Scientist: The target is ydhR, a putative monooxygenase from Campylobacteraceae, and the binder is a nanobody, numbered sequentially rather than by an antibody scheme.

Target sequence: MVILQVDFDYKGGYDEDMFKECENLAKSIACEPGFMWKIWTQNKEKNTSGGIYAFESKDDAQKYIKMHLSRLEKSGLASNFRYEIFETNEKLSAITNFPPKS

Starting nanobody: EVQLVESGGGLVQPGGSLRLSCAASGFTFSLSLMSWVRQAPGKGLEWVATIGTDSKYIDYVDSVKGRFTISRDNAKKSLYLQMNSLRAEDTAVYYCAKLYPFSWELAYRGQGTLVTVSS

Structure prediction before any mutation:
């Protein structure tokens, strides 16, 4: 499992407006090769949007982010993209309750 | 309420020109990805052109490249299609369309304006 962390400057709407504009995108993302899960993130005070994703492999995450940044840029709604792909320390993460117990 | 109202259609001879306009209301036009789509008689919808919110991204279906120009005026909440060197196969109802910004799926379209290219 690798973590893809993304954030960018965002001009569009948040919360319910974001849901209306992105519900079908979210369904499409759930079908991406190697996709495990995504937490959709926002910081309205800094005018940013993004996500924290888990992928099965670094290759899957790299292929996804290359495609995804292209479509975000072409929209004209997103700029100043920041992303990083992380490996995880699974033993330490387990001590700090990852995966979370419900 | 989202409204998209197209105008500028009509009858024109092959080789002629038309300029289509679309007046938008009920949404933030300057933050919306916009397209023209068309439907020829007895055919399905065909994508024609797309323009990003800031006019930096523009793309066309191959059959209209070099002949059609999409543009927008965010202050006037208006979308345009300049159609030059018109051909009989360009005959269709032309629709102004708002897309979802990242999936690029059709969200809304207007009633359309008929363009007929005939001698």
């Amino acid at each position: 499992m690798v973590i893809l962390q993304v954030d960018f400057d965002y001009k569009g709407g948040y919360d319910e407006d974001m849901f209306k504009e992105c519900e079908n995108l979210a369904k499409s993302i759930a079908c991406e090769p190697g996709f495990m899960w995504k937490i959709w993130t926002q910081n309205k005070e800094k005018n940013t949007s993004g996500g924290i994703y888990a992928f099965e492999s670094k290759d899957d995450a790299q292929k996804y982010i290359k495609m995804h940044l292209s479509r975000l840029e072409k929209s004209g709604l997103a700029s100043n993209f920041r992303y990083e792909i992380f490996e995880t320390n699974e033993k330490l993460s387990a001590i700090t309750n990852f995966p979370p117990k419900s | 309420e989202v409204q998209l109202v197209e105008s500028g259609g009509g009858l024109v001879q092959p080789g002629g020109s038309l300029r289509l306009s679309c007046a938008a209301s009920g949404f933030t036009f300057s933050l919306s990805l916009m397209s023209w789509v068309r439907q020829a008689p007895g055919k399905g919808l065909e994508w024609v052109a797309t323009i990003g919110t800031d006019s930096k991204y523009i793309d066309y279906v191959d059959s209209v490249k070099g002949r059609f120009t999409i543009s927008r005026d965010n202050a006037k909440k208006s979308l345009y299609l300049q159609m030059n060197s018109l051909r009989a196969e360009d005959t269709a109802v032309y629709y102004c369309a708002k897309l979802y910004p990242f999936s690029w799926e059709l969200a809304y379209r207007g009633q359309g304006t008929l363009v007929t290219v005939s001698s």

Where is the site?

Colleague: It spans two helical stretches of the target, around E21 to L25 and R71 to S75, plus nearby Y10, K11, G76 and L77. All three of the nanobody's CDR loops reach it. Every structure and outcome here is computed, and none is measured.

Scientist: With the start as our reference, is F102Y in CDR3 tolerated without loss of affinity?

Colleague: No, predicted affinity drops. Binder F102 nestles among target Y10, C22, L25, L72, S75 and L77. Tyrosine gives up Y10, S75 and L77, instead touching target H68 and making a backbone hydrogen bond to R71. Its hydroxyl probably suits this largely nonpolar pocket poorly.

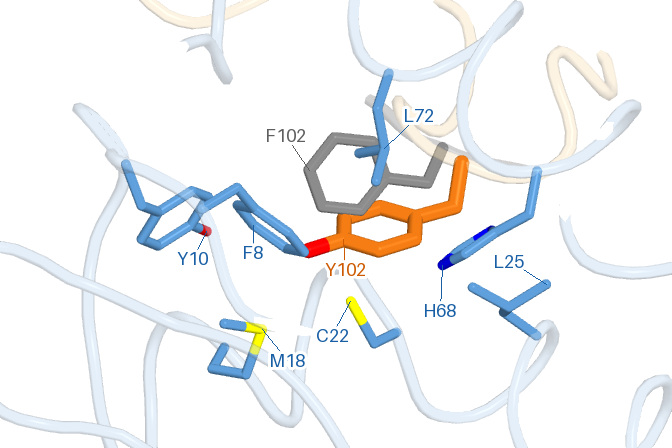
F102Y, with the old side chain gray, the new one orange, and target residues including Y10, L25 and H68 blue. Only one of the repeated predictions is pictured each time, with dashes for its possible hydrogen bonds; the text follows the consensus of the predictions, so the two can differ.

Scientist: Real talk, is L33V in CDR1 bad news for binding?

Colleague: No, good news: predicted binding rises. Leucine only grazes target S75, whereas valine sits against it, as binder W104 now does too. The shorter side chain may let the surfaces settle together. This candidate becomes the reference.

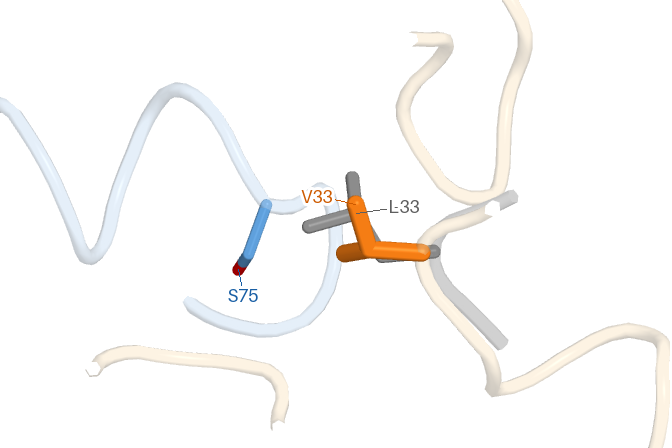
L33V beside target S75.

Scientist: True or false: S103D in CDR3 makes a weaker binder.

Colleague: False; computed binding barely shifts. Serine rests on target L25, while aspartate hydrogen-bonds to its backbone. Binder W104 loses target S75, perhaps cancelling any gain. The reference keeps serine.

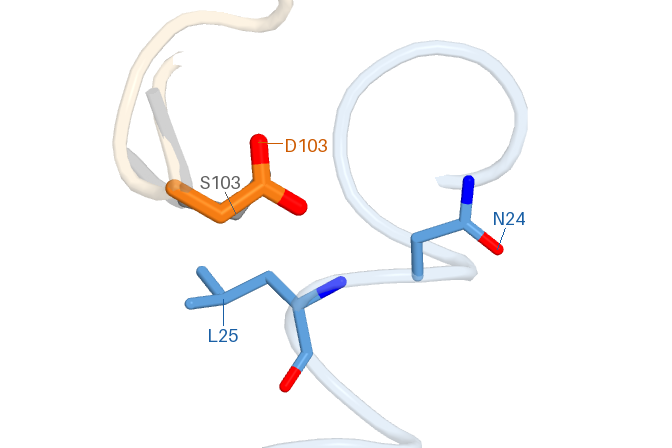
S103D with target N24 and L25.

Scientist: Is V33Q worth synthesizing for tighter binding?

Colleague: No, it is expected to bind worse. Glutamine still touches target S75, but binder P101 loses target L77. Since valine also beats leucine, a compact side chain seems to fit best here.

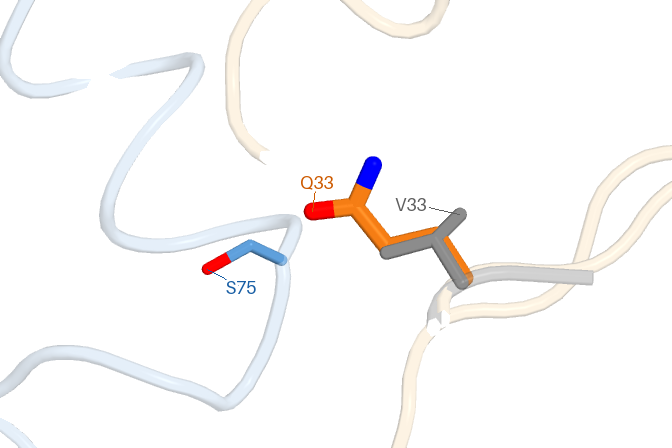
V33Q next to target S75.

Scientist: Can CDR2 take Y57R without losing affinity?

Colleague: No, predicted affinity falls sharply. Tyrosine lies against target K74, and the arginine candidate has no reliable placement. Repulsion between positive charges is plausible, but there are no dependable contacts to confirm it.

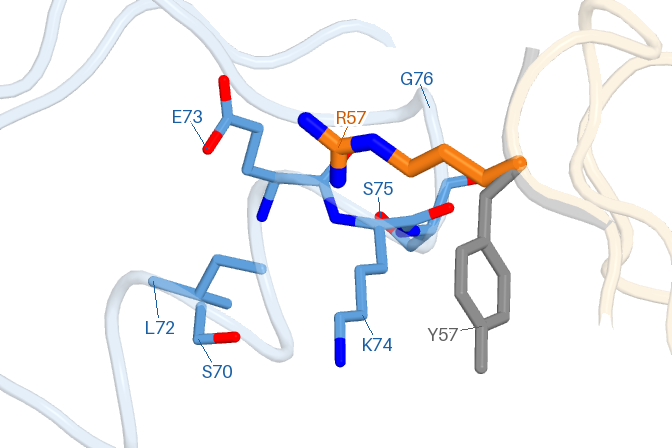
Y57R laid onto the earlier design's pose, near target E73, K74 and S75.

Scientist: Is T53K, also in CDR2, bad news?

Colleague: Yes, modelled binding suffers badly. Threonine hydrogen-bonds to the backbone of target S75 and G76 and leans on L77. With lysine the binding arrangement is uncertain, so I can only infer that a long, charged chain disrupts this close fit.

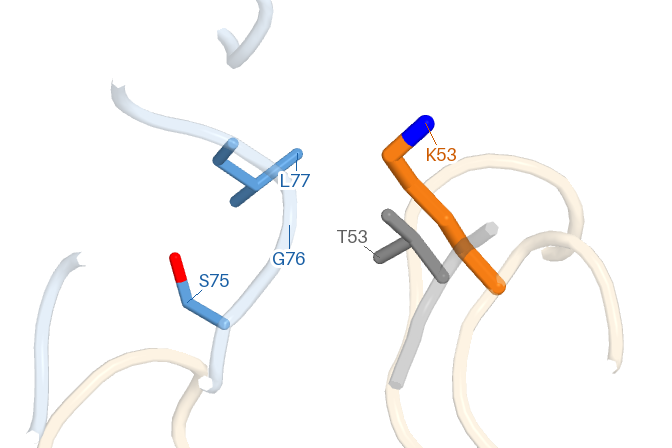
T53K with target S75, G76 and L77.

Scientist: True or false: F102L weakens binding.

Colleague: True, and by a large predicted margin. Leucine keeps target C22, L25 and L72 but misses Y10, S75 and L77, while binder L31, T53 and W104 also shed contacts. A new backbone hydrogen bond to target R71 doesn't compensate. Being hydrophobic is apparently insufficient without the ring's size and shape.

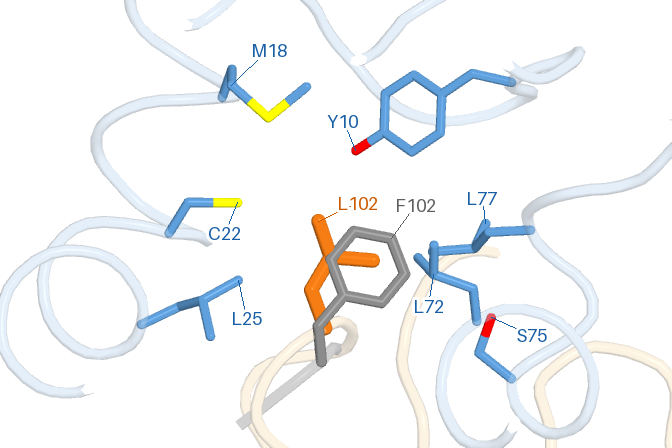
F102L among target Y10, C22, L25, L72, S75 and L77.

Scientist: Would W104V in CDR3 be worth making?

Colleague: No, it is predicted to bind far worse. Tryptophan covers target K74 and S75, while valine finds no lasting contact, and binder S103 comes off target L25. Valine is probably too small to reach the helix.

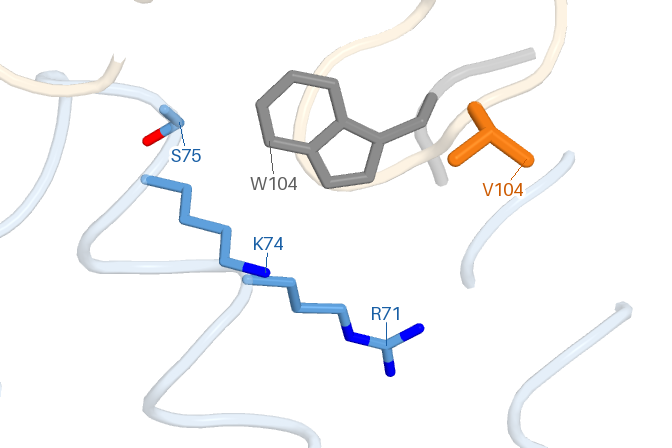
W104V facing target R71, K74 and S75.

Scientist: Does affinity survive Y57E?

Colleague: No, computed affinity declines. Like tyrosine, glutamate touches target K74, but no salt bridge appears despite the opposite charges. A flat ring may be the better partner for lysine's hydrocarbon stem.

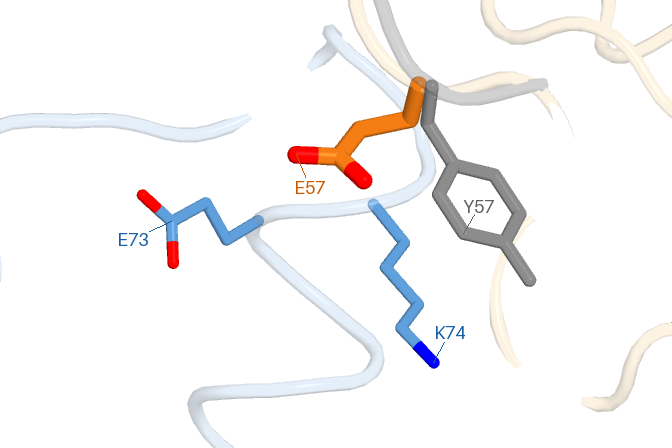
Y57E beside target E73 and K74.

Scientist: Frankly, does Y100Q in CDR3 spell trouble?

Colleague: Yes, predicted binding suffers. Tyrosine rests against target E21, whereas glutamine only skims K20, E21, C22 and N24. The flexible amide seems a poor replacement for the ring's broad surface.

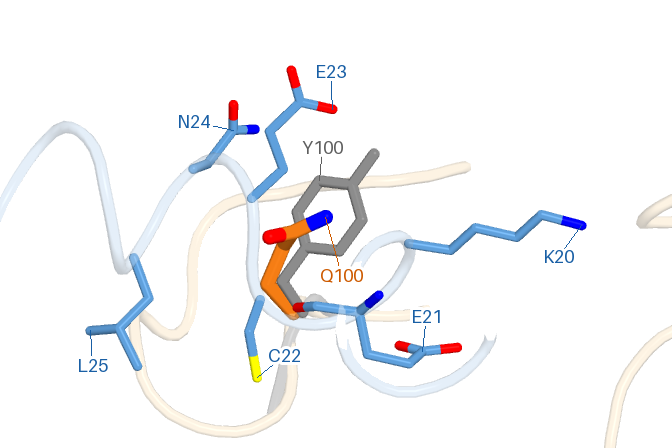
Y100Q near target K20, E21, C22 and N24.

Scientist: True or false: Y57D loosens the nanobody's hold.

Colleague: True, modelled binding becomes much weaker. Aspartate retains tyrosine's contact with target K74, so the contacts alone don't explain the drop. Its short reach might be why it fares even worse than glutamate.

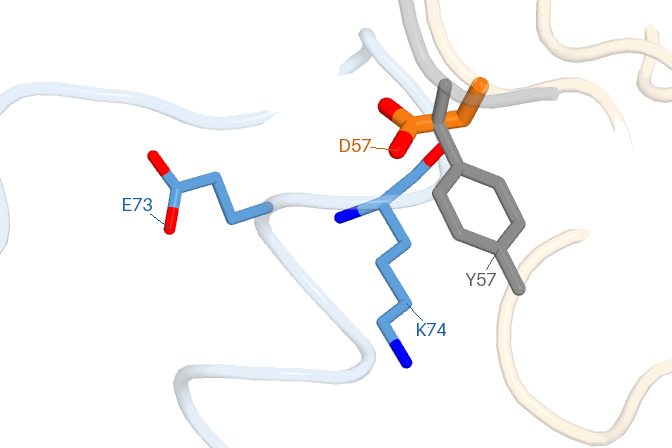
Y57D with target E73 and K74.

Scientist: If I want tighter binding, should I synthesize F102R?

Colleague: No, expect far weaker binding. Arginine keeps target C22, L25 and L72 and hydrogen-bonds to S49, but loses Y10, S75 and L77. Elsewhere, binder Y100 and S103 gain hydrogen bonds while L31 and T53 lose contacts. Burying a charge probably costs more than the new bonds repay.

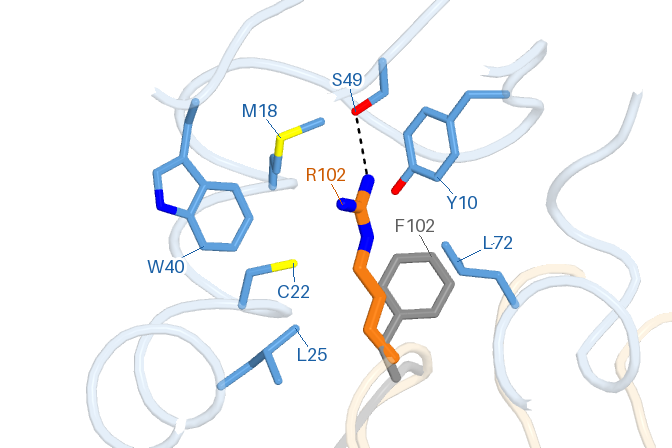
F102R amid target C22, L25, S49 and L72.

Scientist: Is G52S in CDR2 tolerated?

Colleague: Yes, with predicted affinity about unchanged. Glycine scarcely reaches target K74 and S75. Serine settles against S75, but binder S103 loses target L25 and binder W104 loses target S75. It looks like an even trade, and the swap isn't kept.

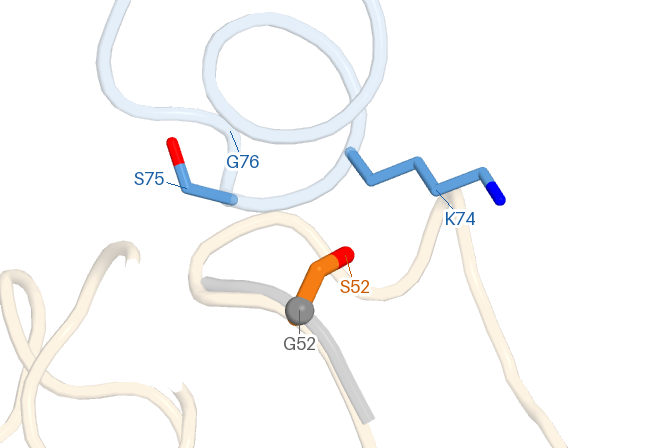
G52S beside target K74, S75 and G76.

Scientist: Is Y100P bad news for binding?

Colleague: Yes, computed binding suffers heavily. The candidate can't be placed with confidence, so what replaces tyrosine's contact with target E21 is unknown. Proline removes the aromatic ring and restricts the backbone, which could distort CDR3.

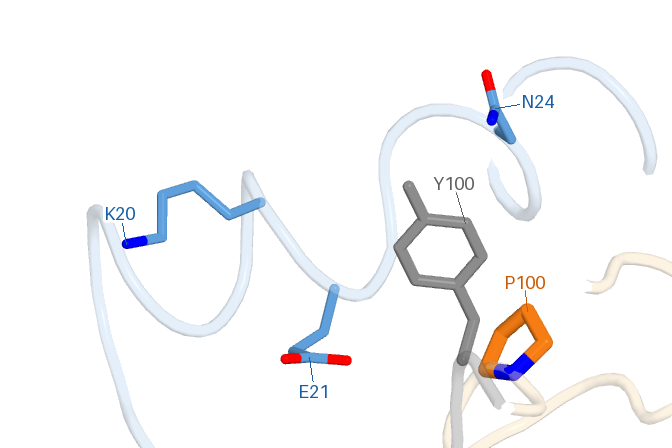
Y100P with target K20, E21 and N24.

Scientist: True or false: Y100H gives a weaker binder.

Colleague: True, it is predicted to be weaker. Histidine stays against target E21 and adds hydrogen bonds to it. However, binder F102 trades target S75 and L77 for M18, and binder W104 loses S75 too. The local gain may come at the expense of the loop's overall seating.

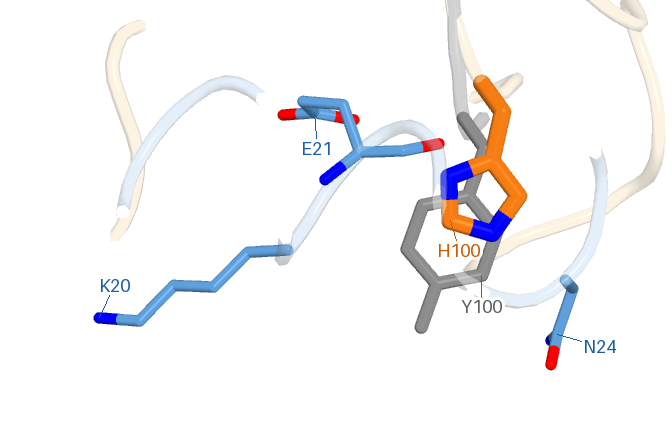
Y100H near target K20, E21 and N24.

Scientist: Does F102S merit synthesis as a tighter binder?

Colleague: No, its predicted binding is far worse. Of phenylalanine's target partners, serine keeps only L25, and binder T53 loses its hydrogen bond to target G76. A small polar group presumably leaves the pocket mostly empty.

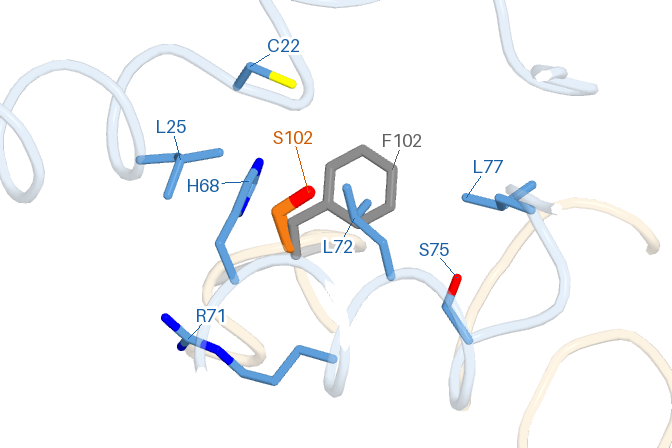
F102S among target C22, L25, L72, S75 and L77.

Scientist: Is G52E accepted at no cost in affinity?

Colleague: No, modelled affinity falls. Where glycine makes little contact, glutamate presses on target G76, and binder D54 gains a salt bridge with target K11. But binder T53 loses its hydrogen bonds to target S75, and binder F102 leaves target Y10. Glutamate, bulkier than serine, may push CDR2 out of position.

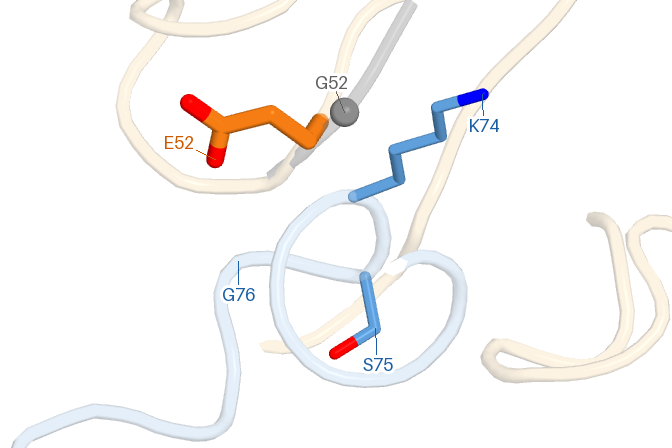
G52E next to target K74, S75 and G76.

Scientist: Real talk, does S103T hurt binding?

Colleague: No, predicted binding improves. Threonine keeps serine's contact with target L25 and adds N24, while binder F102 exchanges target Y10 for R71. The extra methyl group plausibly supplies packing that neither serine nor aspartate offers. This candidate becomes the reference.

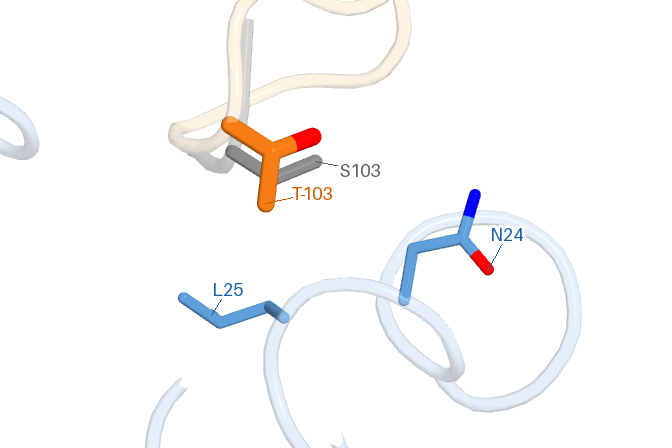
S103T with target N24 and L25.

Scientist: Which design comes out best overall?

Colleague: The one carrying L33V/S103T. It is predicted to bind far better than the start, with moderate confidence in the modelled interface.

Its sequence: EVQLVESGGGLVQPGGSLRLSCAASGFTFSLSVMSWVRQAPGKGLEWVATIGTDSKYIDYVDSVKGRFTISRDNAKKSLYLQMNSLRAEDTAVYYCAKLYPFTWELAYRGQGTLVTVSS

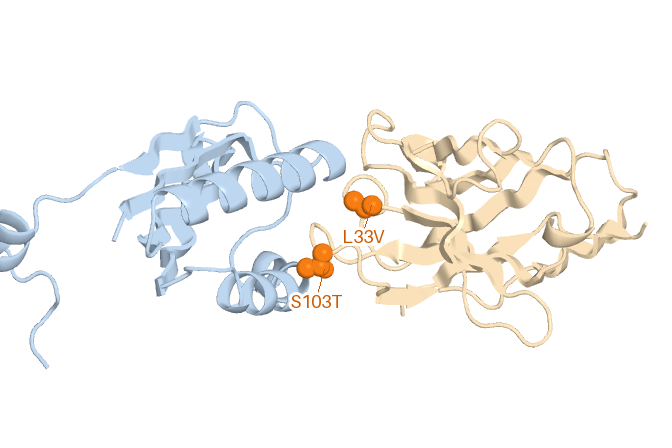
The whole final complex, with the target pale blue, the binder pale orange and the L33V/S103T side chains as orange spheres.

Scientist: So what does this target want from a binder?

Colleague: The predictions favor phenylalanine at binder position 102, filling the pocket lined by target C22, L25, L72 and L77. They also favor large aromatics, binder Y57 and W104, against target K74, and binder T53 hydrogen-bonding to the backbone of target S75 and G76. Tyrosine beats every alternative tried at binder position 100, though it isn't among the final design's clear contacts.

Around that core, small branched side chains do best: binder V33 on target S75, and binder T103 on target N24 and L25. Binder L31 and P101 flank target L77, while binder K98 and E105 pair with target E21 and N24 respectively, but no swap tests those roles.

The predictions argue against shrinking the aromatics, adding a hydroxyl at binder position 102, or putting charge at 53, 57 or 102. They also disfavor long side chains at 33 or 52 and proline at 100. A new hydrogen bond or salt bridge is not expected to help when it unsettles the contacts around it.